# A nanobody against the chaperone SycE

## The starting interface

The starting design is a nanobody modelled against SycE, a type III secretion chaperone from Criblamydiaceae. All structures and outcomes here come from computation, not experiment.

Target: MNAQQDIKKIFHDLMTQKQGQVFLCSKDMTLRVFDDGSKLSMSCPVYFGSNYLPASVRDAIKKNPPFGSQFSLKTYFIVDEEHYRIFLNYIGSTEELTNMKFFRLMKEFEFMVEEWRIFLDEHDKQDLIYIWKNR

Starting binder: QVQLQESGGGLVQAGGSLRLSCAASGSTLRAAAMGWYRQAPGKEREQVAGIYPDGYTKYADSVKGRFTISRDNDTVYLQMNSLKPEDTAVYYCAASYVVWNNRDPTYDYWGQGTQVTVSS

Computed backbone of the complex, before any changes:
Amino acid sequence: MNAQQDIKKIFHDLMTQKQGQVFLCSKDMTLRVFDDGSKLSMSCPVYFGSNYLPASVRDAIKKNPPFGSQFSLKTYFIVDEEHYRIFLNYIGSTEELTNMKFFRLMKEFEFMVEEWRIFLDEHDKQDLIYIWKNR
Amino acid sequence: QVQLQESGGGLVQAGGSLRLSCAASGSTLRAAAMGWYRQAPGKEREQVAGIYPDGYTKYADSVKGRFTISRDNDTVYLQMNSLKPEDTAVYYCAASYVVWNNRDPTYDYWGQGTQVTVSS
């Protein structure tokens, strides 16, 4: 079964149940349908800290990113301070959501996740470079 | 860059109602966690209500059953019923695109505030 057919089946199953959650291991993505089937969420990790969340990373997620003008999705972050993780999140209406619209939504979200991962990783590396240069 | 502007404040007699609105400029608020805060003279600012991207709402105990937070696209509202003189304060709209896992309010964008005065 190809990836698009797998996603089509996952979408159908979630929409039939009107409430549920699926973890897509290959994408590291959590999909959830809730509010009596009216809302869909997607969540992916974009940062993994070891034992803290650097100030540069915490500040970066509050800004408009340099790549943001090319995306139409309205996203937000969930910060898990206990496990030093940051997740990119999307919530949207399931009204008029077709399989094709769902697939395009996922692809755009995945692109945003990758861009955020790159952006936050660069900020983390800049902190380490700064420390070395000032020693 | 998001900027927030409150409206709907004013003078009202005890037992009355007001509806506050918060308009955004520069961006959409659909993905933001939003809150209403108030500050009376000489007191610390306190959260009155919050609404989160997933639809979860919370309220201060002092306003439960009387106040309702809601949103419609890029506008957030606070319906205030059964107003008391103790509700007199400047009310602030606040927003964040970052939600902490315990939903503690840490907001990065604030409005200028609107005065609500409740006379007895």

Numbering is sequential along each chain and follows no antibody scheme. The binder's CDR3 runs alongside a target strand, with Tyr97, Val99 and Asn101 making backbone hydrogen bonds to target Phe77 and Val79. Nearby, binder Asp108 and Tyr109 engage target Lys62. CDR1 rests against target Lys74 and Thr75, and CDR2 against target Tyr76 and Phe34.

Every swap is made in the binder, and each design is built from and compared with the best design so far.

## CDR1 and its neighbouring loops

Binding with Ala31Leu, Asp54Tyr, Val98Phe and Asp108Ser is predicted to worsen greatly. The binder can no longer be placed reliably. Three swaps enlarge residues that already touch the target, and the fourth removes a salt bridge to target Lys62. Crowding or the lost charge could be responsible.

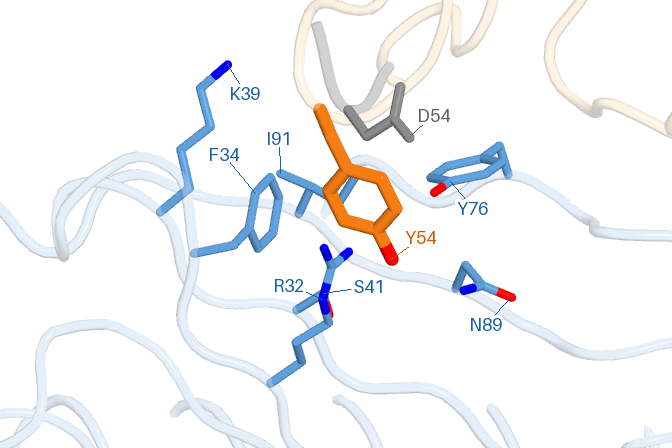
Asp54Tyr laid onto the earlier pose near Phe34, Tyr76 and Ile91, with the old side chain gray, the new one orange and target residues blue. Here and below, any dashes link polar atoms that lie close in one sampled model; the text counts only contacts that most of the models share.

The binder is next changed by Thr28Leu, Arg30Gly, Asp54Tyr and Tyr97Ser. A large impairment of binding is predicted, again with no dependable pose. Both designs put a bulky tyrosine where CDR2 meets target Phe34, which casts suspicion on that swap without isolating it.

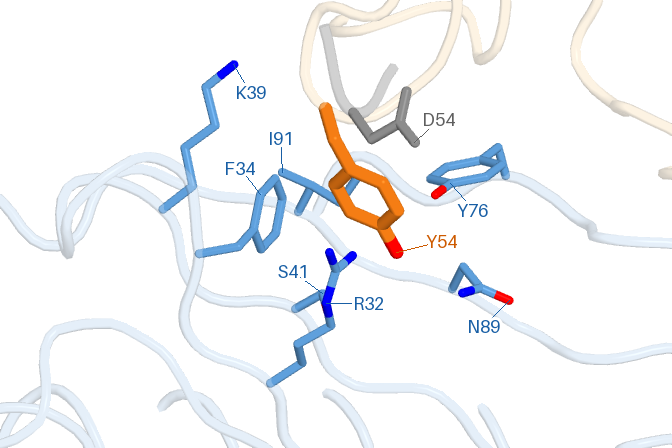
Asp54Tyr laid onto the earlier pose among target Arg32, Phe34, Lys39 and Tyr76.

If Ser27Ala and Leu29Phe are introduced into CDR1, binding is expected to weaken sharply. Neither original residue touches the target consistently, and the new pose is uncertain, so contacts offer no explanation.

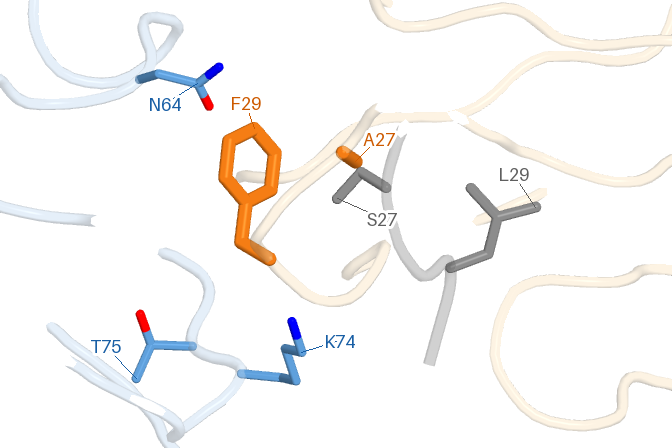
Ser27Ala and Leu29Phe laid onto the earlier pose near target Asn64, Lys74 and Thr75.

With Leu29Phe and Asp108Ser, the modelled complex seems far more loosely bound and has no settled arrangement. Serine cannot replace aspartate's attraction to target Lys62, although the larger residue in CDR1 may also matter. The starting design remains the best so far.

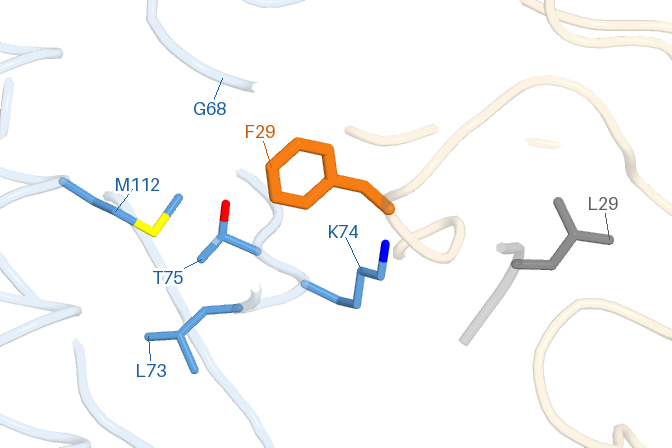
Leu29Phe laid onto the earlier pose near target Leu73, Lys74 and Thr75.

## The CDR3 strand and its flanks

The predicted outcome of Arg30Gln and Asn101Ile for target engagement is an improvement. In CDR3, Ile101 keeps the backbone bond to target Val79 and the contact with Asp80, while adding packing against Ile78 and Val79. Its branched, nonpolar side chain should suit this strand. In CDR1, neutral Gln30 settles against target Lys74, which the like-charged arginine only grazed. Binder Arg103 also gains a salt bridge to target Glu81. Either swap may contribute, and both are carried forward.

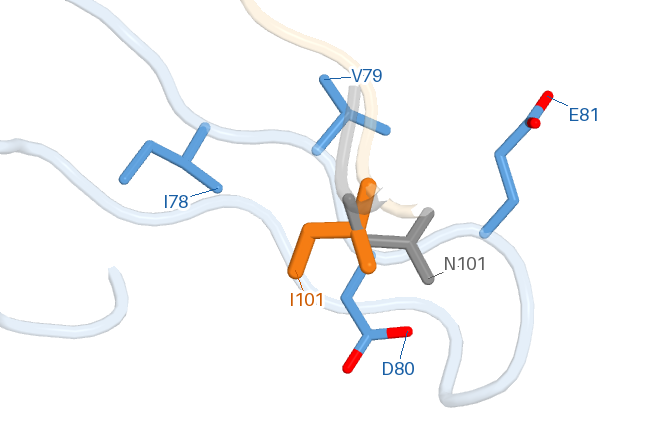
Asn101Ile beside target Ile78, Val79, Asp80 and Glu81.

In this binder, Pro53Ser and Asp54Ala greatly reduce predicted binding. Ser53 still meets target Tyr76, but Ala54 scarcely reaches Phe34. The binder shifts, and its Ala31 leaves target Lys74 and Thr75. Smaller, more flexible CDR2 residues may brace this flank less well, despite new hydrogen bonds from CDR1.

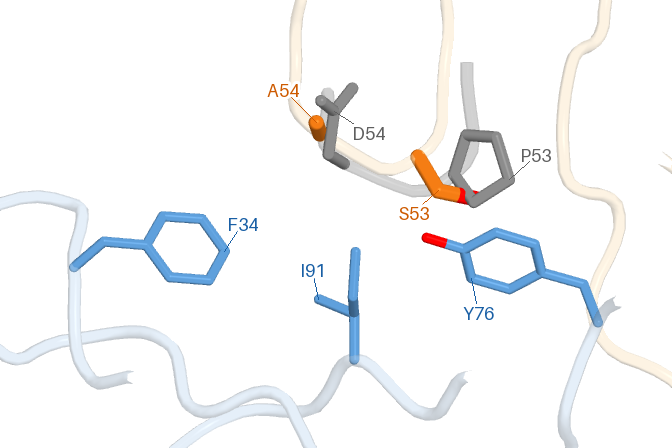
Pro53Ser and Asp54Ala near target Phe34, Tyr76 and Ile91.

Binding with Arg103Tyr and Asp108Ser is computed to worsen greatly. Tyr103 gives up the salt bridge to target Glu81, and Ser108 hardly reaches target Lys62. Both swaps neutralize a CDR3 residue facing an opposite charge, a plausible reason for the loss.

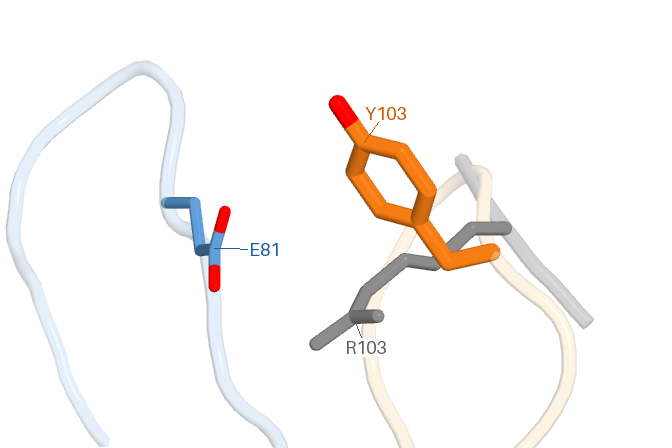
Arg103Tyr beside target Glu81.

Another design changes CDR3 by Asn102Thr and Tyr109Phe. What follows for predicted binding is severe impairment. Thr102 gains a hydrogen bond to target Glu81, but Phe109 lacks the hydroxyl that bonded to the backbone of target Lys62. The binder shifts, approaching target Asn64 while releasing Phe34. New hydrogen bonds evidently need not make up for the contacts lost.

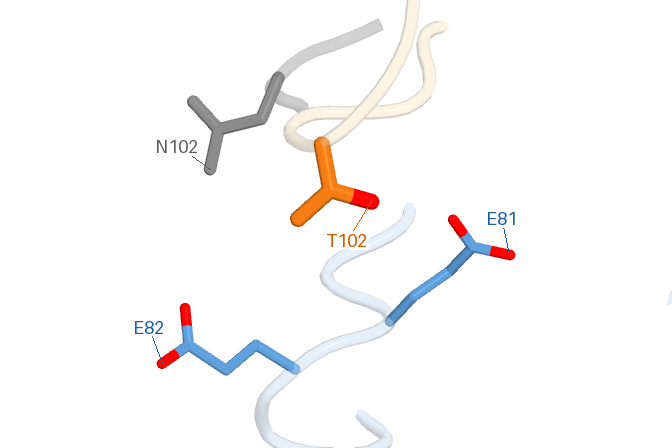
Asn102Thr beside target Glu81 and Glu82.

If Ser27Thr, Tyr97Met, Ile101Val and Arg103Lys are introduced, binding is predicted to weaken greatly. The backbone bonds at 97 and 101 survive, as does the salt bridge at 103. However, Thr27 leaves target Phe67, Met97 loses tyrosine's contacts with target Pro65 and Phe67, and the shorter Val101 no longer packs against target Ile78 or Val79. Modest packing losses probably add up.

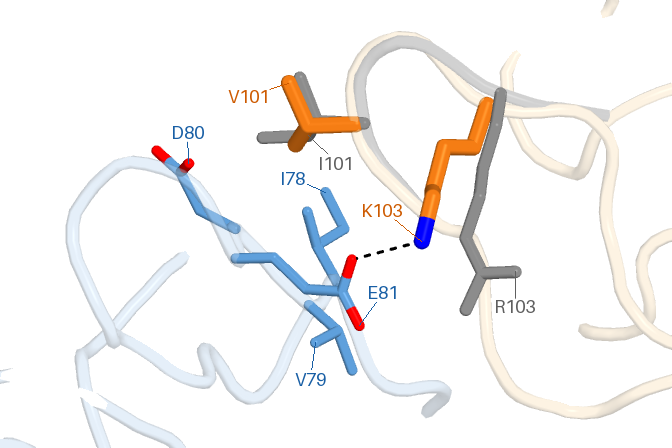
Ile101Val and Arg103Lys along target Ile78 to Glu81.

With Ala31Pro, Tyr97Leu, Trp100Phe and Asp108Ser, the computed complex seems much more loosely bound. Pro31 withdraws from target Lys74, Thr75 and Tyr76. Leu97 loses the backbone bond to target Phe77, Ser108 only brushes target Lys62, and the binder moves. Phe100 keeps its contacts, so the trouble more likely lies with the other swaps.

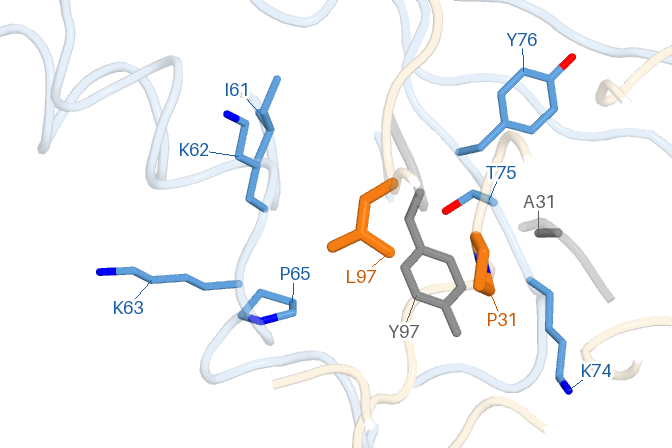
Tyr97Leu and Ala31Pro near target Lys62, Pro65, Lys74 and Tyr76.

The modelled outcome of Thr28Asn and Trp100Phe is an improvement in binding. Phe100 covers target Val79 and Glu81 as tryptophan did, suggesting that the smaller ring suffices. In CDR1, Asn28 keeps the contact with target Lys74 but drops Phe67. Binder Val99 gains packing against target Ile78, while binder Ile101 loses some against Val79. These small exchanges do not clearly explain the gain. Both swaps are kept.

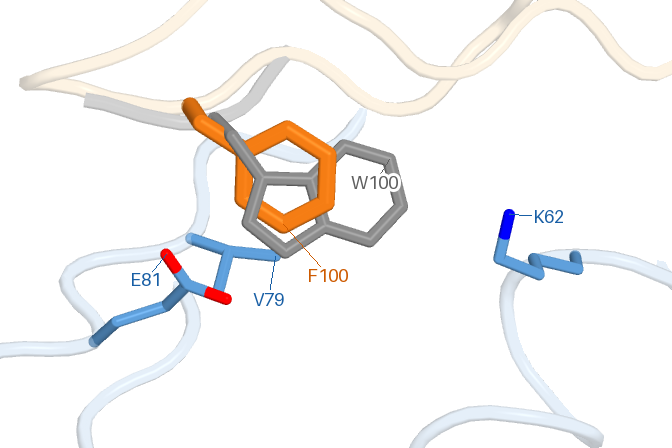
Trp100Phe near target Lys62, Val79 and Glu81.

## CDR1, CDR2 and the target loops

In this binder, Leu29Phe and Tyr97Ala reduce predicted binding. Ala97 loses the ring's packing against target Pro65, Pro66 and Phe67, along with the backbone bond to Phe77. Phe29 gains a backbone hydrogen bond to target Asn64, but other CDR1 residues release target Phe67 and Lys74. The space vacated by tyrosine appears poorly compensated.

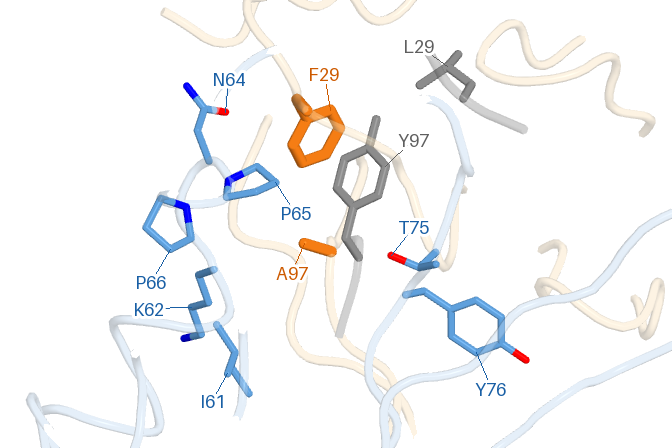
Tyr97Ala and Leu29Phe near target Lys62, Asn64, Pro65 and Pro66.

Binding with Leu29Phe, Ala32Gly, Pro53Leu and Tyr97Ala is predicted to improve. The binder shifts, and Ala97 now keeps its backbone bond to target Phe77. Phe29 lies against target Lys63 and Asn64, and the CDR1 backbone bonds to target Asn64 and Lys74. In CDR2, Leu53 spans target Tyr76 and Ile91, a good nonpolar match.

Only Ala32Gly and Pro53Leu distinguish this design from the previous one, so one or both account for the reversal. Glycine may let CDR1 rearrange while leucine supports the new position. All four swaps are carried forward.

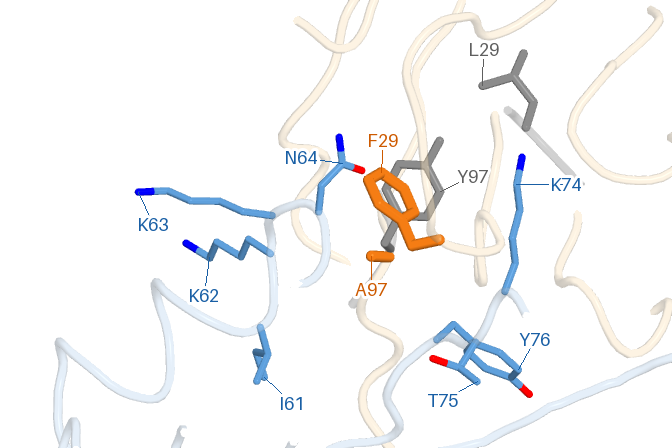
Tyr97Ala and Leu29Phe near target Lys62, Lys63, Asn64 and Tyr76.

The binder is then changed by Ser27Leu and Asp54Phe. The predicted result is impaired binding. Leu27 preserves the backbone bond to target Lys74, but Phe54 only skims target Phe34, and binder Phe29 leaves target Lys63. An aromatic neighbour does not guarantee that a new ring will pack well.

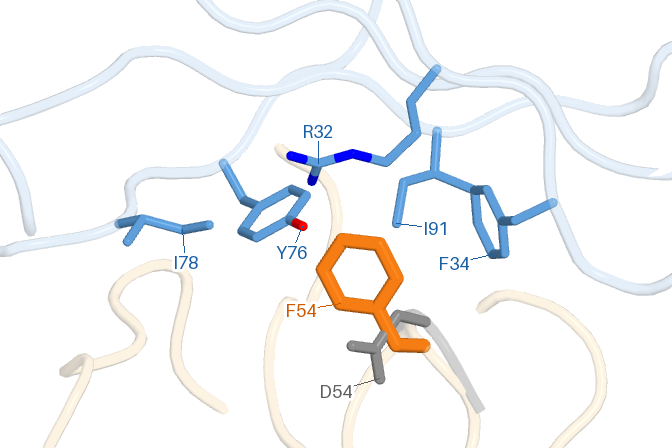
Asp54Phe near target Phe34, Tyr76 and Ile91.

## The charged rim and the strand core

If Gln30Arg and Arg103Ala are introduced, binding is expected to weaken greatly. Gln30 had bonded to the backbones of target Thr75 and Ile91. Arginine loses both bonds and brings positive charge close to target Lys74, while neighbouring CDR1 bonds also disappear. Ala103 abandons the salt bridge to target Glu81. Both swaps plausibly worsen the charge match.

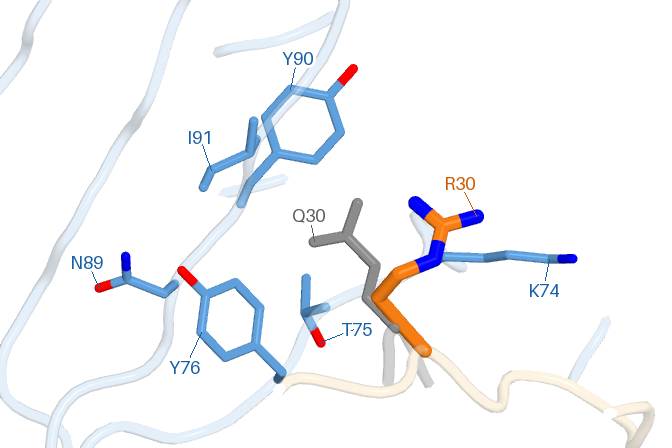
Gln30Arg near target Lys74, Thr75, Tyr76 and Ile91.

With Asn102Arg and Asp108Arg, the modelled complex seems far more loosely bound. Arg102 turns a hydrogen bond to target Glu82 into a salt bridge, but Arg108 faces target Lys62 with a like charge. That repulsion, together with CDR1's lost bonds to target Asn64, probably outweighs the new pairing.

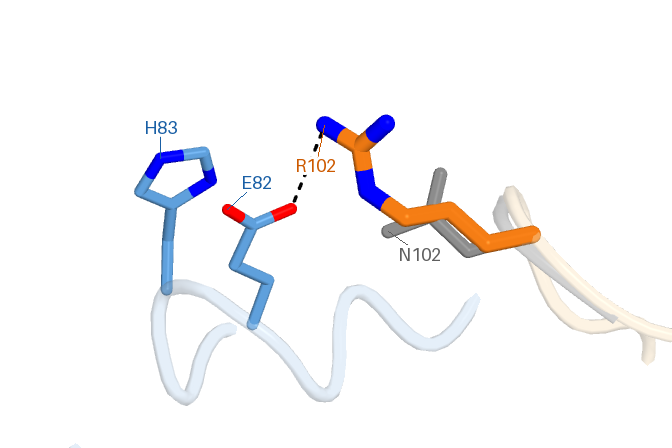
Asn102Arg beside target Glu82 and His83.

The computed outcome of Gly26Ala and Val99Ser is a large loss of binding, with no trustworthy pose. Val99 had rested against target Tyr76 and made backbone bonds to Phe77 and Val79. Serine offers less nonpolar surface and favors strands less. Alanine might also restrict CDR1 where Gly26 bonded to target Asn64, and the two effects cannot be separated.

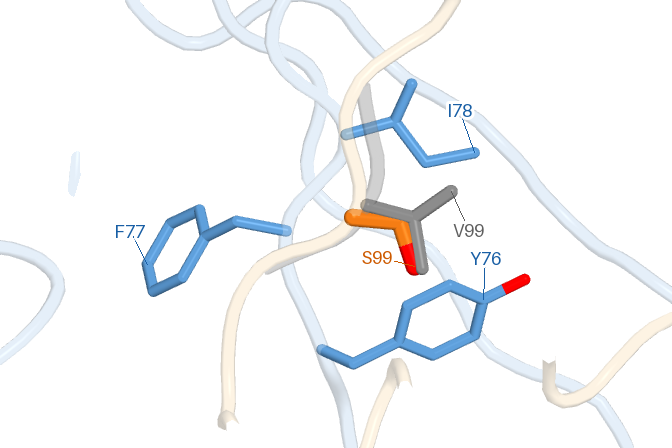
Val99Ser beside target Tyr76, Phe77 and Ile78.

In this binder, Ser27Leu, Phe29Asp, Gly32Ala and Ala97Gly reduce predicted binding. Leu27 and Gly97 keep their backbone bonds, and Ala32 gains contact with target Tyr76. Asp29, however, loses the ring's packing against target Lys63 and Asn64 and forms no salt bridge in return. The CDR1 backbone also releases Asn64, suggesting that the loop is less well seated.

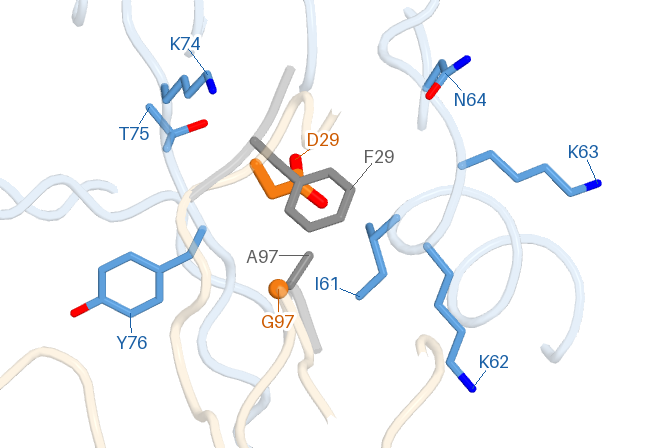
Phe29Asp and Ala97Gly near target Lys62, Lys63, Asn64 and Lys74.

## The whole interface

The best design overall carries Thr28Asn, Leu29Phe, Arg30Gln, Ala32Gly, Pro53Leu, Tyr97Ala, Trp100Phe and Asn101Ile. It is predicted to bind far better than the start, and its interface is modelled with confidence.

Final binder: QVQLQESGGGLVQAGGSLRLSCAASGSNFQAGAMGWYRQAPGKEREQVAGIYLDGYTKYADSVKGRFTISRDNDTVYLQMNSLKPEDTAVYYCAASAVVFINRDPTYDYWGQGTQVTVSS

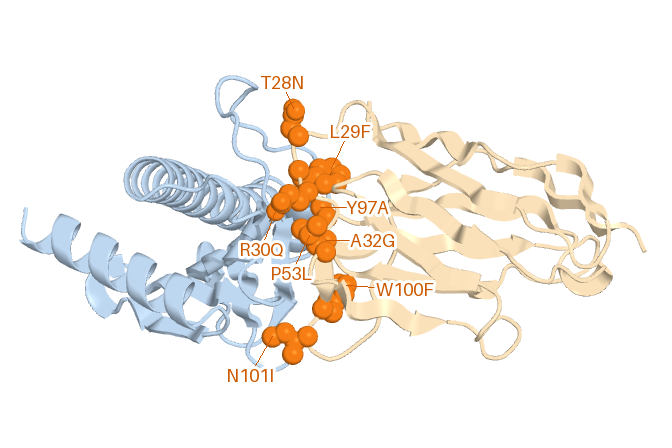
The final complex, with the target pale blue, the binder pale orange and side chains that differ from the start as orange spheres.

The predictions favor a CDR3 that pairs its backbone with target Phe77 and Val79, supported by branched nonpolar residues at binder positions 98, 99 and 101 and phenylalanine at 100. Around this core, they favor binder Arg103 opposite target Glu81, and binder Asp108 and the Tyr109 hydroxyl at target Lys62.

On the flank, they favor a CDR1 backbone bonded to target Asn64 and Lys74, neutral glutamine at binder position 30, and leucine at 53 against target Tyr76 and Ile91. Binder Phe29 and Ala97 are favored only in the design that also has Gly32 and Leu53.

Because every design combines swaps, these preferences are inferences. The predictions argue against positive charges facing target Lys62 or Lys74, smaller side chains at binder positions 99 and 101, and replacing binder Asp54 with either alanine or an aromatic ring.